# Side-chain recognition between a nanobody and a ferredoxin

The target is a ferredoxin from Enterococcaceae.

Target sequence: MKCEIIPDRCIACGLCQTIAPEIFDYTDDGLVLFVGEPEATHEFIPESQQDAVIQSAKRCPSHAILYQNS

Starting nanobody, numbered sequentially along the chain: QVQLVESGGGLVQAGGSLRLSCAASGFTSSSIFHRWYRQAPGKEREWVAAIWVAKGRTRYADSVKGRFTISRDNAKNTVYLQMNSLKPEDTAVYYCNVLEVFSPSDINDYWGQGTQVTVSA

Modelled complex:
Amino acid sequence: MKCEIIPDRCIACGLCQTIAPEIFDYTDDGLVLFVGEPEATHEFIPESQQDAVIQSAKRCPSHAILYQNS
Amino acid sequence: QVQLVESGGGLVQAGGSLRLSCAASGFTSSSIFHRWYRQAPGKEREWVAAIWVAKGRTRYADSVKGRFTISRDNAKNTVYLQMNSLKPEDTAVYYCNVLEVFSPSDINDYWGQGTQVTVSA
Repeated sequence: MKCEIIPDRCIACGLCQTIAPEIFDYTDDGLVLFVGEPEATHEFIPESQQDAVIQSAKRCPSHAILYQNS
Repeated sequence: QVQLVESGGGLVQAGGSLRLSCAASGFTSSSIFHRWYRQAPGKEREWVAAIWVAKGRTRYADSVKGRFTISRDNAKNTVYLQMNSLKPEDTAVYYCNVLEVFSPSDINDYWGQGTQVTVSA
């Protein structure tokens, strides 16, 4: 699974970090970033975290989190 | 008891404007996100805009940025979508949506019935 984040779409609500804390973090302004890779916009998701990323994407109010299964 | 009532759709010429309304009631959470989606014939429903009620923060899909404005009248519990510089490609059924957040595991998603917007060339 490959995940993309779009910080410019992020409404800064923090839901994704709460749902998938091993994958997502946020800036001081609350915008989504990847844990350990604060400048990345794309990351491969380990199998153990794929369900959490799917739920984060579904629940994102502004659709700032996208994923592809391949 | 949650109720979403949409209005304001219609037929308009390209370059024209419309204002959609969504009267929303029955929510108890302080974490409410109002959203607009649209679905053109033969296409998947797509997100258009969102507003975080508590913060007043707004976000837009790239295809409508600069042309559409989401806003809220707190006194009337009503969310608006002001659509300017309309194009034939904006023709769709427009849906009001509310995301009501109580916790990360307790999130309710509510949909209106939709209002048709038709933009003629």

All structures and binding changes described here are computational predictions, not measurements.

## 1. p.Ala50Val and p.Ile107Leu

Put simply, p.Ala50Val with p.Ile107Leu is predicted to make this binder stick to the target more tightly. In CDR2, Ala50 only grazes target Ile11 and Pro61, whereas the larger valine rests against Ile11 and Ser62. In CDR3, Leu107 keeps isoleucine's contact with target Arg59 but gives up Leu15. Elsewhere, binder Arg35 stops packing against target Pro61, and binder Arg59 against Ser62. Neither mutation can be credited separately, and both enter the running best.

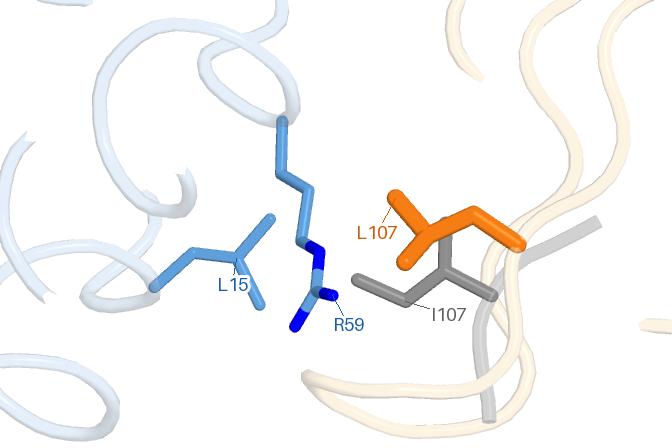
The p.Ile107Leu mutation near target Leu15 and Arg59, with the old side chain gray, the new one orange and target residues blue. Throughout, dashed lines are the polar contacts of just the one model drawn; a bond that most other predictions lack is treated as absent in the text.

## 2. p.Leu99Ile and p.Pro104Met

Relative to the running best, p.Leu99Ile with p.Pro104Met makes the predicted interaction much weaker. Both lie in CDR3. Leu99 packs against target Pro61, which isoleucine, branching nearer the backbone, hardly reaches. Met104 keeps proline's contacts with target Thr18 and Ile19 and its backbone hydrogen bond to target Arg59, but loses Leu15. Thinner packing or a floppier loop could be responsible, and the pair is dropped.

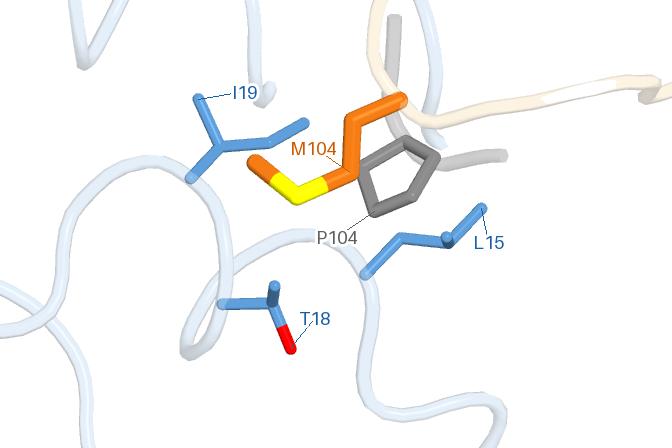
The p.Pro104Met mutation beside target Leu15, Thr18 and Ile19.

## 3. p.Arg59Thr

The p.Arg59Thr mutation is classified as affinity-enhancing in the prediction. The binder's Arg59, in CDR2, lies against target Arg9, Cys10 and Ile11 and hydrogen-bonds to the Cys10 backbone. Threonine bonds to the Arg9 backbone instead, while still touching Arg9 and Ile11. A short polar side chain probably suits this loop, reaching its backbone without bringing a positive charge near Arg9. Thr59 joins the running best.

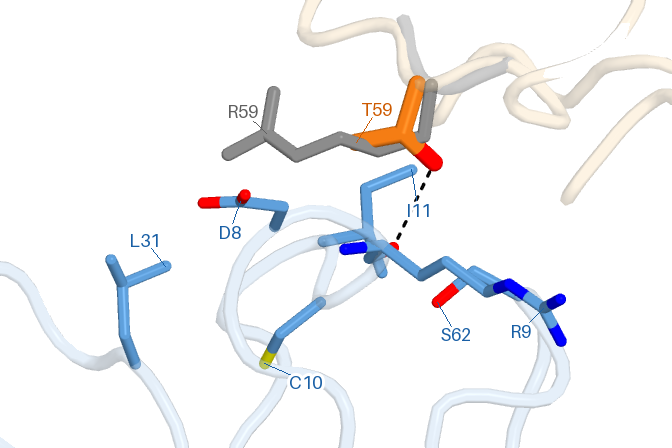
The p.Arg59Thr mutation beside target Arg9, Cys10 and Ile11.

## 4. p.Phe33Gly and p.Arg35Ile

As far as binding goes, p.Phe33Gly with p.Arg35Ile is predicted to be severely detrimental. These CDR1 mutations remove the ring that covers target Ile11, Cys13 and Pro61, along with the arginine that hydrogen-bonds to the Pro61 backbone. The variant cannot be placed reliably on the target, so its contacts are unknown, and it is set aside.

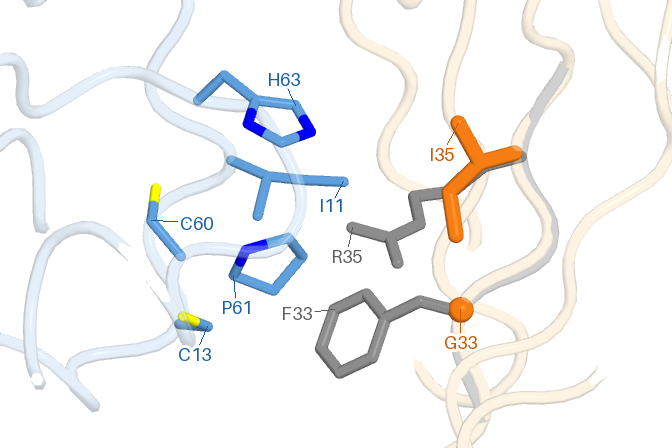
The p.Phe33Gly and p.Arg35Ile variant laid onto the earlier pose, near target Ile11, Cys13 and Pro61.

## 5. p.Val50Ala and p.Ala54Gly

Against the target, the variant with p.Val50Ala and p.Ala54Gly is expected to perform on par with the running best. Alanine at position 50 gives up valine's packing against target Ile11 and Ser62, while binder Thr59 gains a hydrogen bond to the target Asp8 backbone. Position 54, also in CDR2, makes no lasting contact with either residue. Valine therefore seems dispensable in this setting, although the running best retains it.

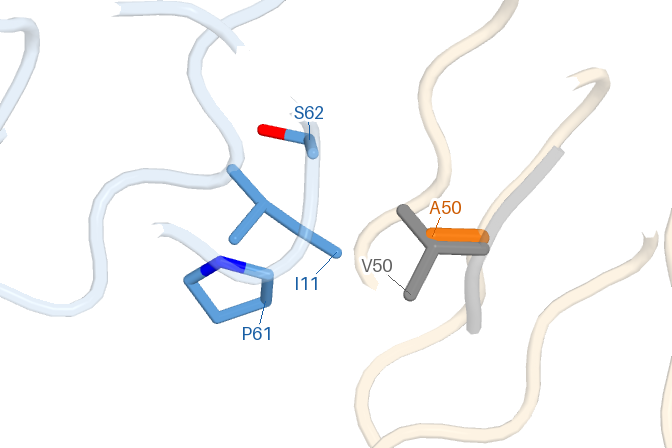
The p.Val50Ala mutation near target Ile11, Pro61 and Ser62.

## 6. p.Trp52Tyr

Swapped into the running best, p.Trp52Tyr impairs predicted binding. Both aromatic residues pack from CDR2 against target Ile11 and Cys13, so the contacts alone do not explain the decline. Tryptophan's broader ring may cover this nonpolar patch more fully, and it stays.

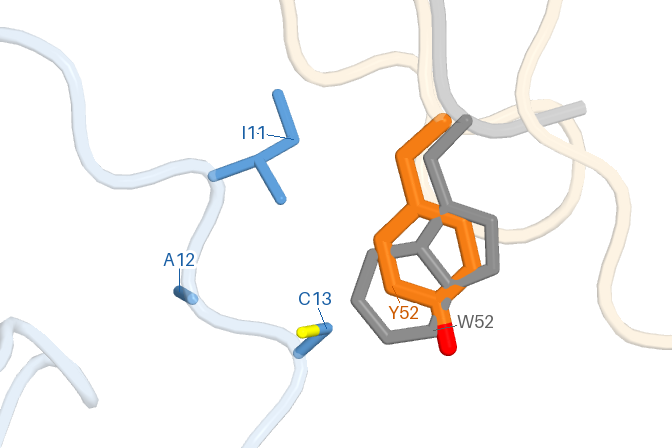
The p.Trp52Tyr mutation beside target Ile11, Ala12 and Cys13.

## 7. p.Arg35Tyr

Put simply, p.Arg35Tyr makes the modelled binder hold the target far less tightly. The hydrogen bond to the target Pro61 backbone disappears, and the nanobody adopts a different pose, in which tyrosine merely brushes target Leu15, Arg59 and Pro61. Arginine's long, flexible hydrogen-bond donor apparently helps set the binder's orientation, and it is retained.

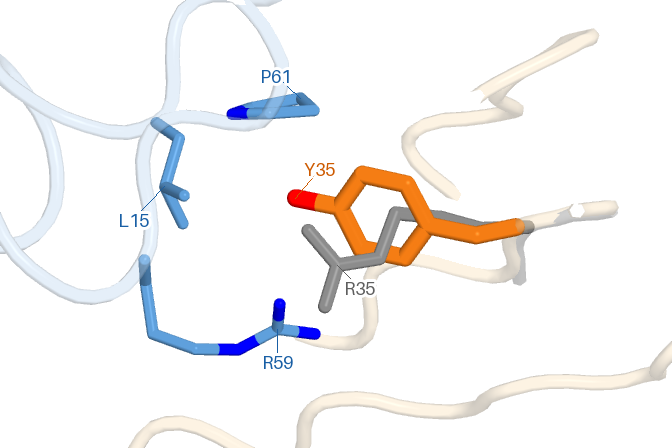
The p.Arg35Tyr mutation near target Leu15, Arg59 and Pro61, with the old binder laid onto the new pose.

## 8. p.Arg35Val and p.Pro104Trp

Relative to the running best, p.Arg35Val with p.Pro104Trp greatly weakens the computed interaction. No dependable pose emerges. Valine cannot supply arginine's hydrogen bond to target Pro61, and tryptophan is far bulkier than the proline lying against target Leu15, Thr18 and Ile19. Either could disrupt the fit, and neither is kept.

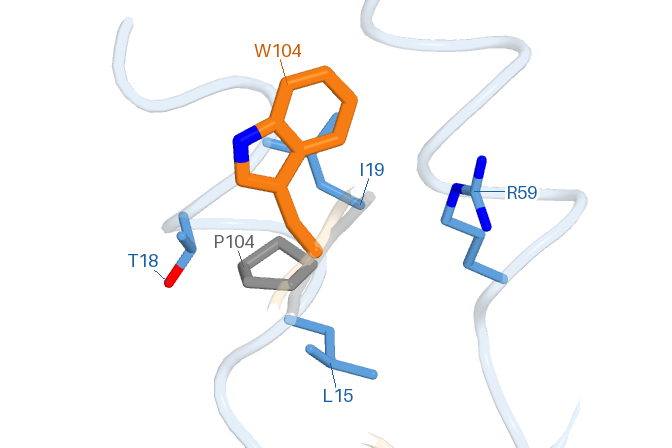
The p.Pro104Trp mutation near target Leu15, Thr18, Ile19 and Arg59.

## 9. p.Phe33Leu and p.Pro104Tyr

The combination of p.Phe33Leu and p.Pro104Tyr is classified as strongly affinity-reducing in the prediction. Leu33 still meets target Ile11 and Pro61 but no longer Cys13. Tyr104, like methionine before it, preserves the backbone bond and the contacts with target Thr18 and Ile19 while losing Leu15. Nonpolar coverage thus appears to shrink at both sites, and the variant is discarded.

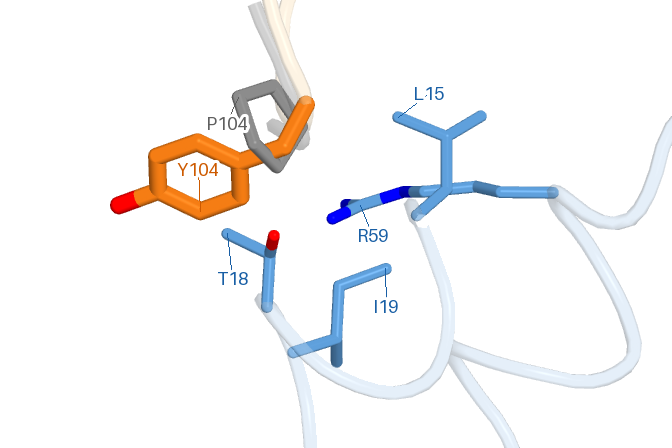
The p.Pro104Tyr mutation beside target Leu15, Thr18, Ile19 and Arg59.

## 10. p.Arg35Ile and p.Leu107Tyr

For binding to the target, p.Arg35Ile with p.Leu107Tyr is expected to be highly detrimental. Isoleucine cannot donate the hydrogen bond to target Pro61, and tyrosine replaces the leucine resting on target Arg59. The pose becomes uncertain, and the pair is dropped. Other variants lacking Arg35 fare similarly, so little can be inferred about Tyr107.

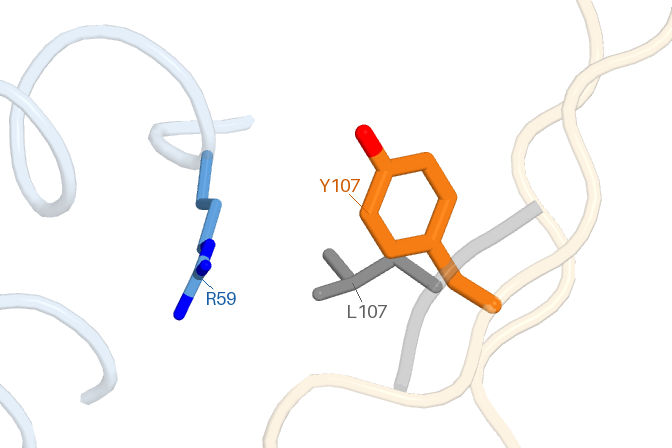
The p.Leu107Tyr mutation near target Arg59, with the variant laid onto the earlier pose.

## 11. p.Trp52Tyr and p.Pro104Tyr

Against the target, the variant with p.Trp52Tyr and p.Pro104Tyr is predicted to perform worse than the running best, which stands. Tyr52 keeps target Ile11 and Cys13, and Tyr104 again misses Leu15. The decline resembles that of p.Trp52Tyr alone, hinting that Leu33 contributes substantially to the steeper fall in variant 9.

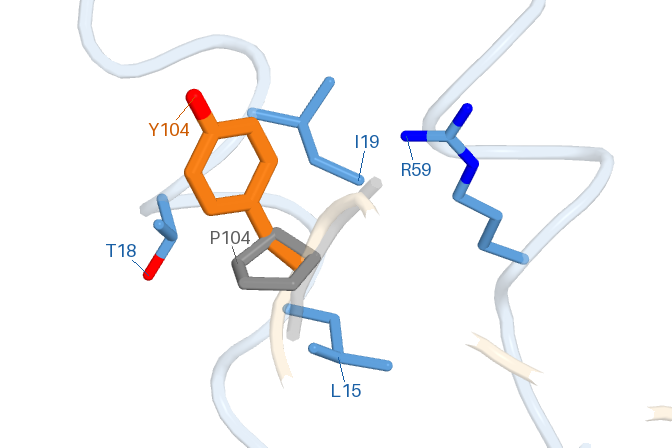
The p.Pro104Tyr mutation with target Leu15, Thr18, Ile19 and Arg59.

## 12. p.Trp52Lys

Introduced into the running best, p.Trp52Lys sharply impairs modelled binding and is not adopted. Lysine touches target Ile11 but not Cys13, and binder Arg57 loses its hydrogen bond to the target Ala12 backbone. The order of tryptophan, then tyrosine, then lysine suggests that this patch favors a broad, uncharged ring.

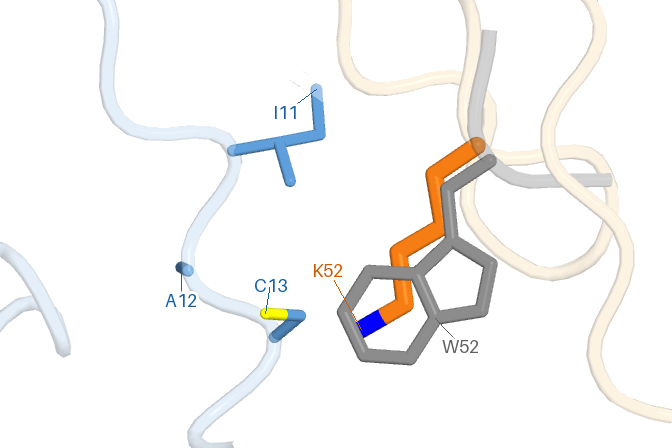
The p.Trp52Lys mutation beside target Ile11, Ala12 and Cys13.

## 13. p.Thr59Arg and p.Leu99Glu

Put simply, p.Thr59Arg with p.Leu99Glu is predicted to loosen the binder's grip greatly. No trustworthy pose is found, and the pair is rejected. The first mutation undoes the gain from threonine at target Arg9, while the second puts a charge where leucine meets the nonpolar ring of target Pro61. Earlier designs dock with arginine at position 59, which casts suspicion on the glutamate without isolating it.

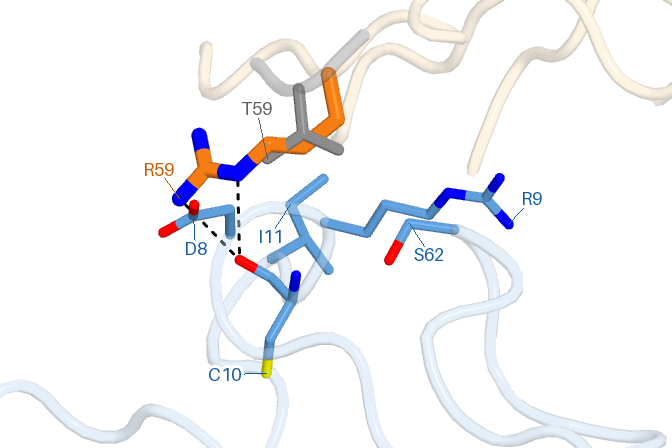
The p.Thr59Arg mutation near target Arg9, Cys10 and Ile11.

## 14. p.Phe33Met and p.Ser105Asp

Compared with the running best, p.Phe33Met with p.Ser105Asp makes the expected interaction much weaker. Met33 retains target Pro61 but loses Ile11 and Cys13. In CDR3, Asp105 only skims target Arg59, as serine does, and forms no salt bridge. Loss of the aromatic ring is the likelier cause, though an effect of the added charge cannot be excluded. Neither mutation is kept.

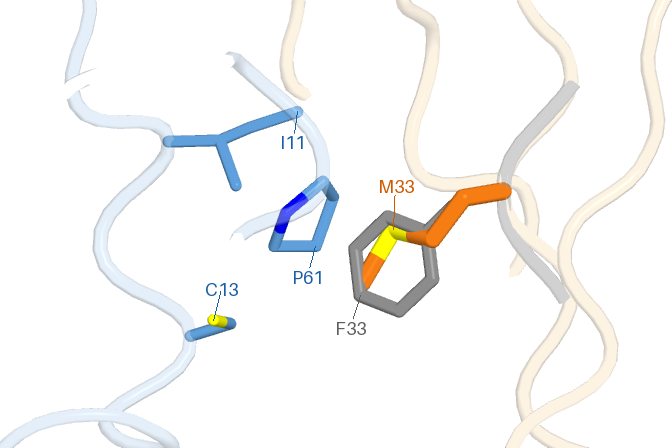
The p.Phe33Met mutation near target Ile11, Cys13 and Pro61.

## 15. p.Phe33Tyr and p.Arg57Trp

The prediction classifies p.Phe33Tyr with p.Arg57Trp as affinity-reducing. Tyr33 preserves phenylalanine's contacts with target Ile11, Cys13 and Pro61. In CDR2, Trp57 lies against target Ala12 in place of arginine's hydrogen bond to its backbone, and binder Pro104 loses target Ile19. The lost bond or the new hydroxyl in a nonpolar site may be costly, and the running best is unchanged.

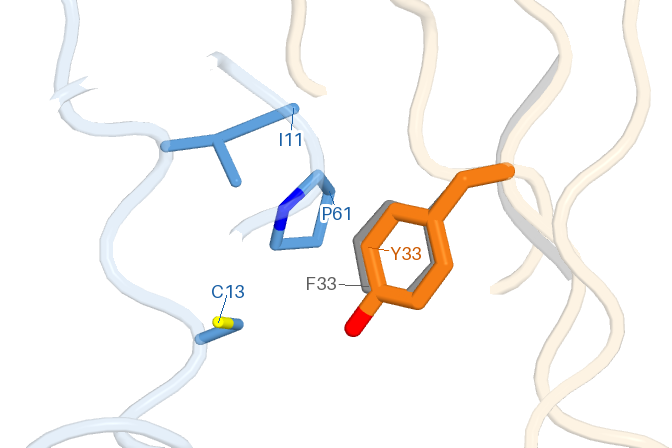
The p.Phe33Tyr mutation beside target Ile11, Cys13 and Pro61.

## 16. p.Thr59Leu

As far as predicted binding goes, p.Thr59Leu is very detrimental. Leucine packs against target Arg9, Cys10 and Ile11 but cannot make threonine's hydrogen bond to the Arg9 backbone, and binder Val50 loses target Ser62. Threonine's advantage therefore seems to involve its hydroxyl and small size, beyond simply lacking arginine's charge. Thr59 remains.

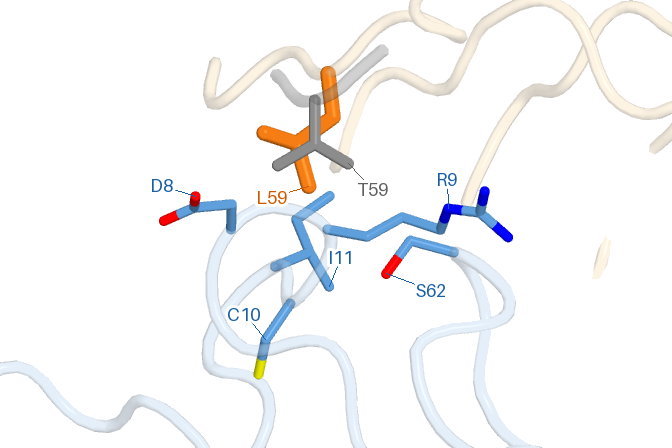
The p.Thr59Leu mutation beside target Arg9, Cys10, Ile11 and Ser62.

## 17. p.Ile51Val and p.Leu99Met

Against the target, the variant with p.Ile51Val and p.Leu99Met is computed to perform about as well as the running best. Position 51 in CDR2 scarcely touches target Ile11 with either side chain. Met99 keeps target Pro61 and also reaches target Arg59, suggesting that a flexible nonpolar chain can stand in for leucine. With no clear gain, neither is carried forward.

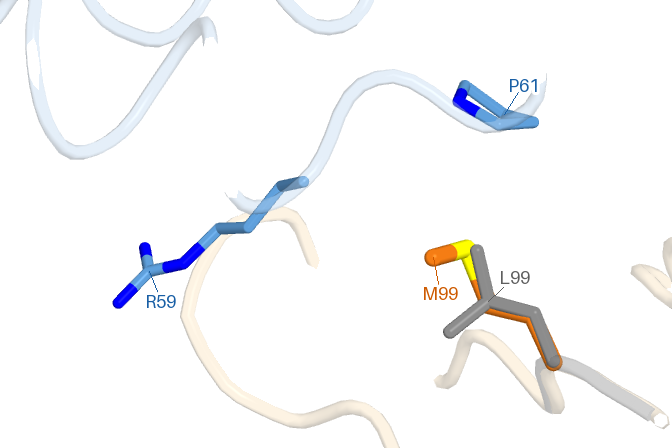
The p.Leu99Met mutation beside target Arg59 and Pro61.

## 18. p.Leu99Phe and p.Ser105Ala

Swapped into the running best, p.Leu99Phe with p.Ser105Ala reduces predicted binding. Phe99 contacts target Arg59 and Pro61, as methionine does, while position 105 remains marginal. Binder Val101 gains target Leu15, but binder Pro104 loses it and binder Phe33 loses target Cys13. The rigid ring may displace its neighbors, and the variant is set aside.

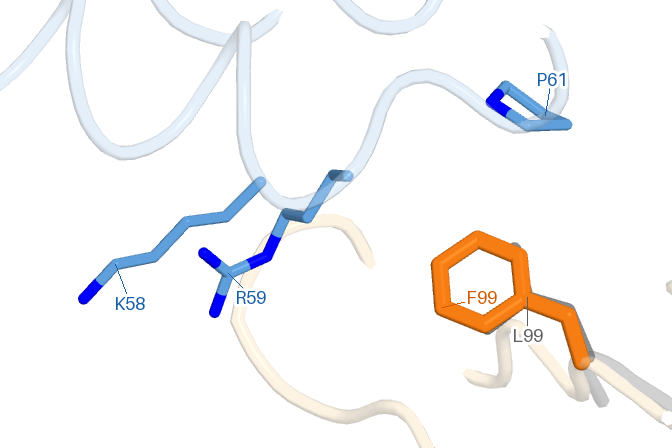
The p.Leu99Phe mutation near target Lys58, Arg59 and Pro61.

## 19. p.Arg57Asp and p.Leu107Arg

Put simply, p.Arg57Asp with p.Leu107Arg is expected to make the binder stick far less tightly. The complex has no reliable arrangement, and the pair is dropped. Aspartate cannot donate arginine's hydrogen bond to the target Ala12 backbone, and Arg107 would bring a like charge toward target Arg59. Either is a plausible cause.

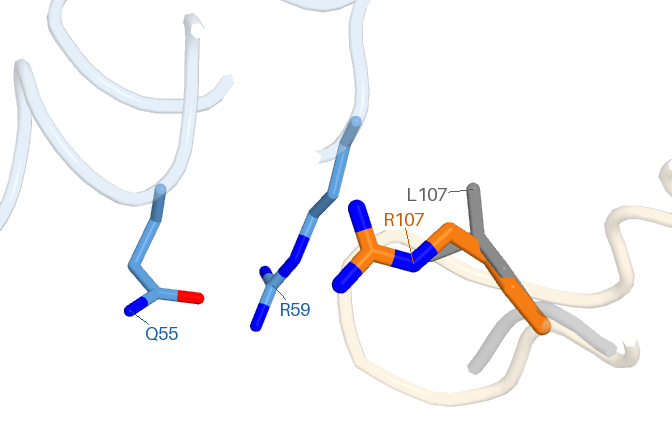
The p.Leu107Arg mutation near target Gln55 and Arg59, with the variant laid onto the earlier pose.

## What the predictions favor

The best design overall is variant 3, carrying p.Ala50Val, p.Arg59Thr and p.Ile107Leu. Its predicted binding is far better than that of the starting nanobody, and its modelled interface is moderately confident.

Final sequence: QVQLVESGGGLVQAGGSLRLSCAASGFTSSSIFHRWYRQAPGKEREWVAVIWVAKGRTTYADSVKGRFTISRDNAKNTVYLQMNSLKPEDTAVYYCNVLEVFSPSDLNDYWGQGTQVTVSA

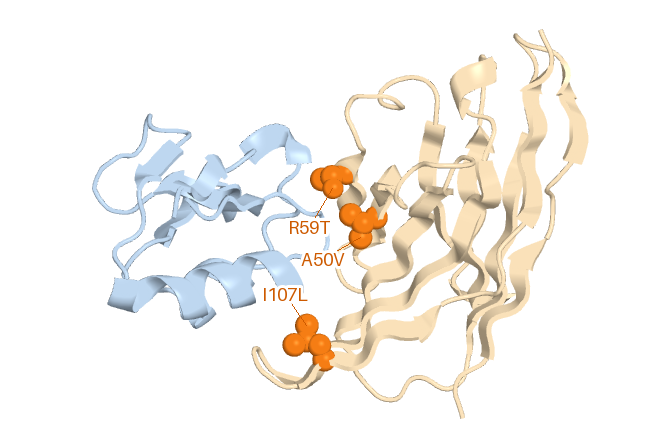
The final complex, with the target pale blue, the binder pale orange and side chains that differ from the start shown as orange spheres.

The predictions favor aromatic cover over the target's nonpolar loop residues: binder Phe33 on Ile11, Cys13 and Pro61, and binder Trp52 on Ile11 and Cys13. Around this patch, they favor hydrogen bonds to the target backbone, from binder Arg35 to Pro61, from a small polar Thr59 to Arg9 and, less certainly, from Arg57 to Ala12. Framework Tyr37 bonds to target His63, and framework Trp47 rests on target Arg9, Ser62 and His63, though neither is varied here.

In CDR3, the favored residues are leucine or methionine at 99 against target Pro61, proline at 104 against target Leu15, Thr18 and Ile19, and leucine at 107 against target Arg59. These preferences come from paired mutations and are more tentative. Positions 50, 51 and 54 appear to tolerate modestly smaller side chains.

The changes to avoid are replacing Arg35, giving up the rings at 33 or 52, and putting leucine in place of the polar residue at 59. Added charge at 52, 99 or 107 also accompanies large predicted losses.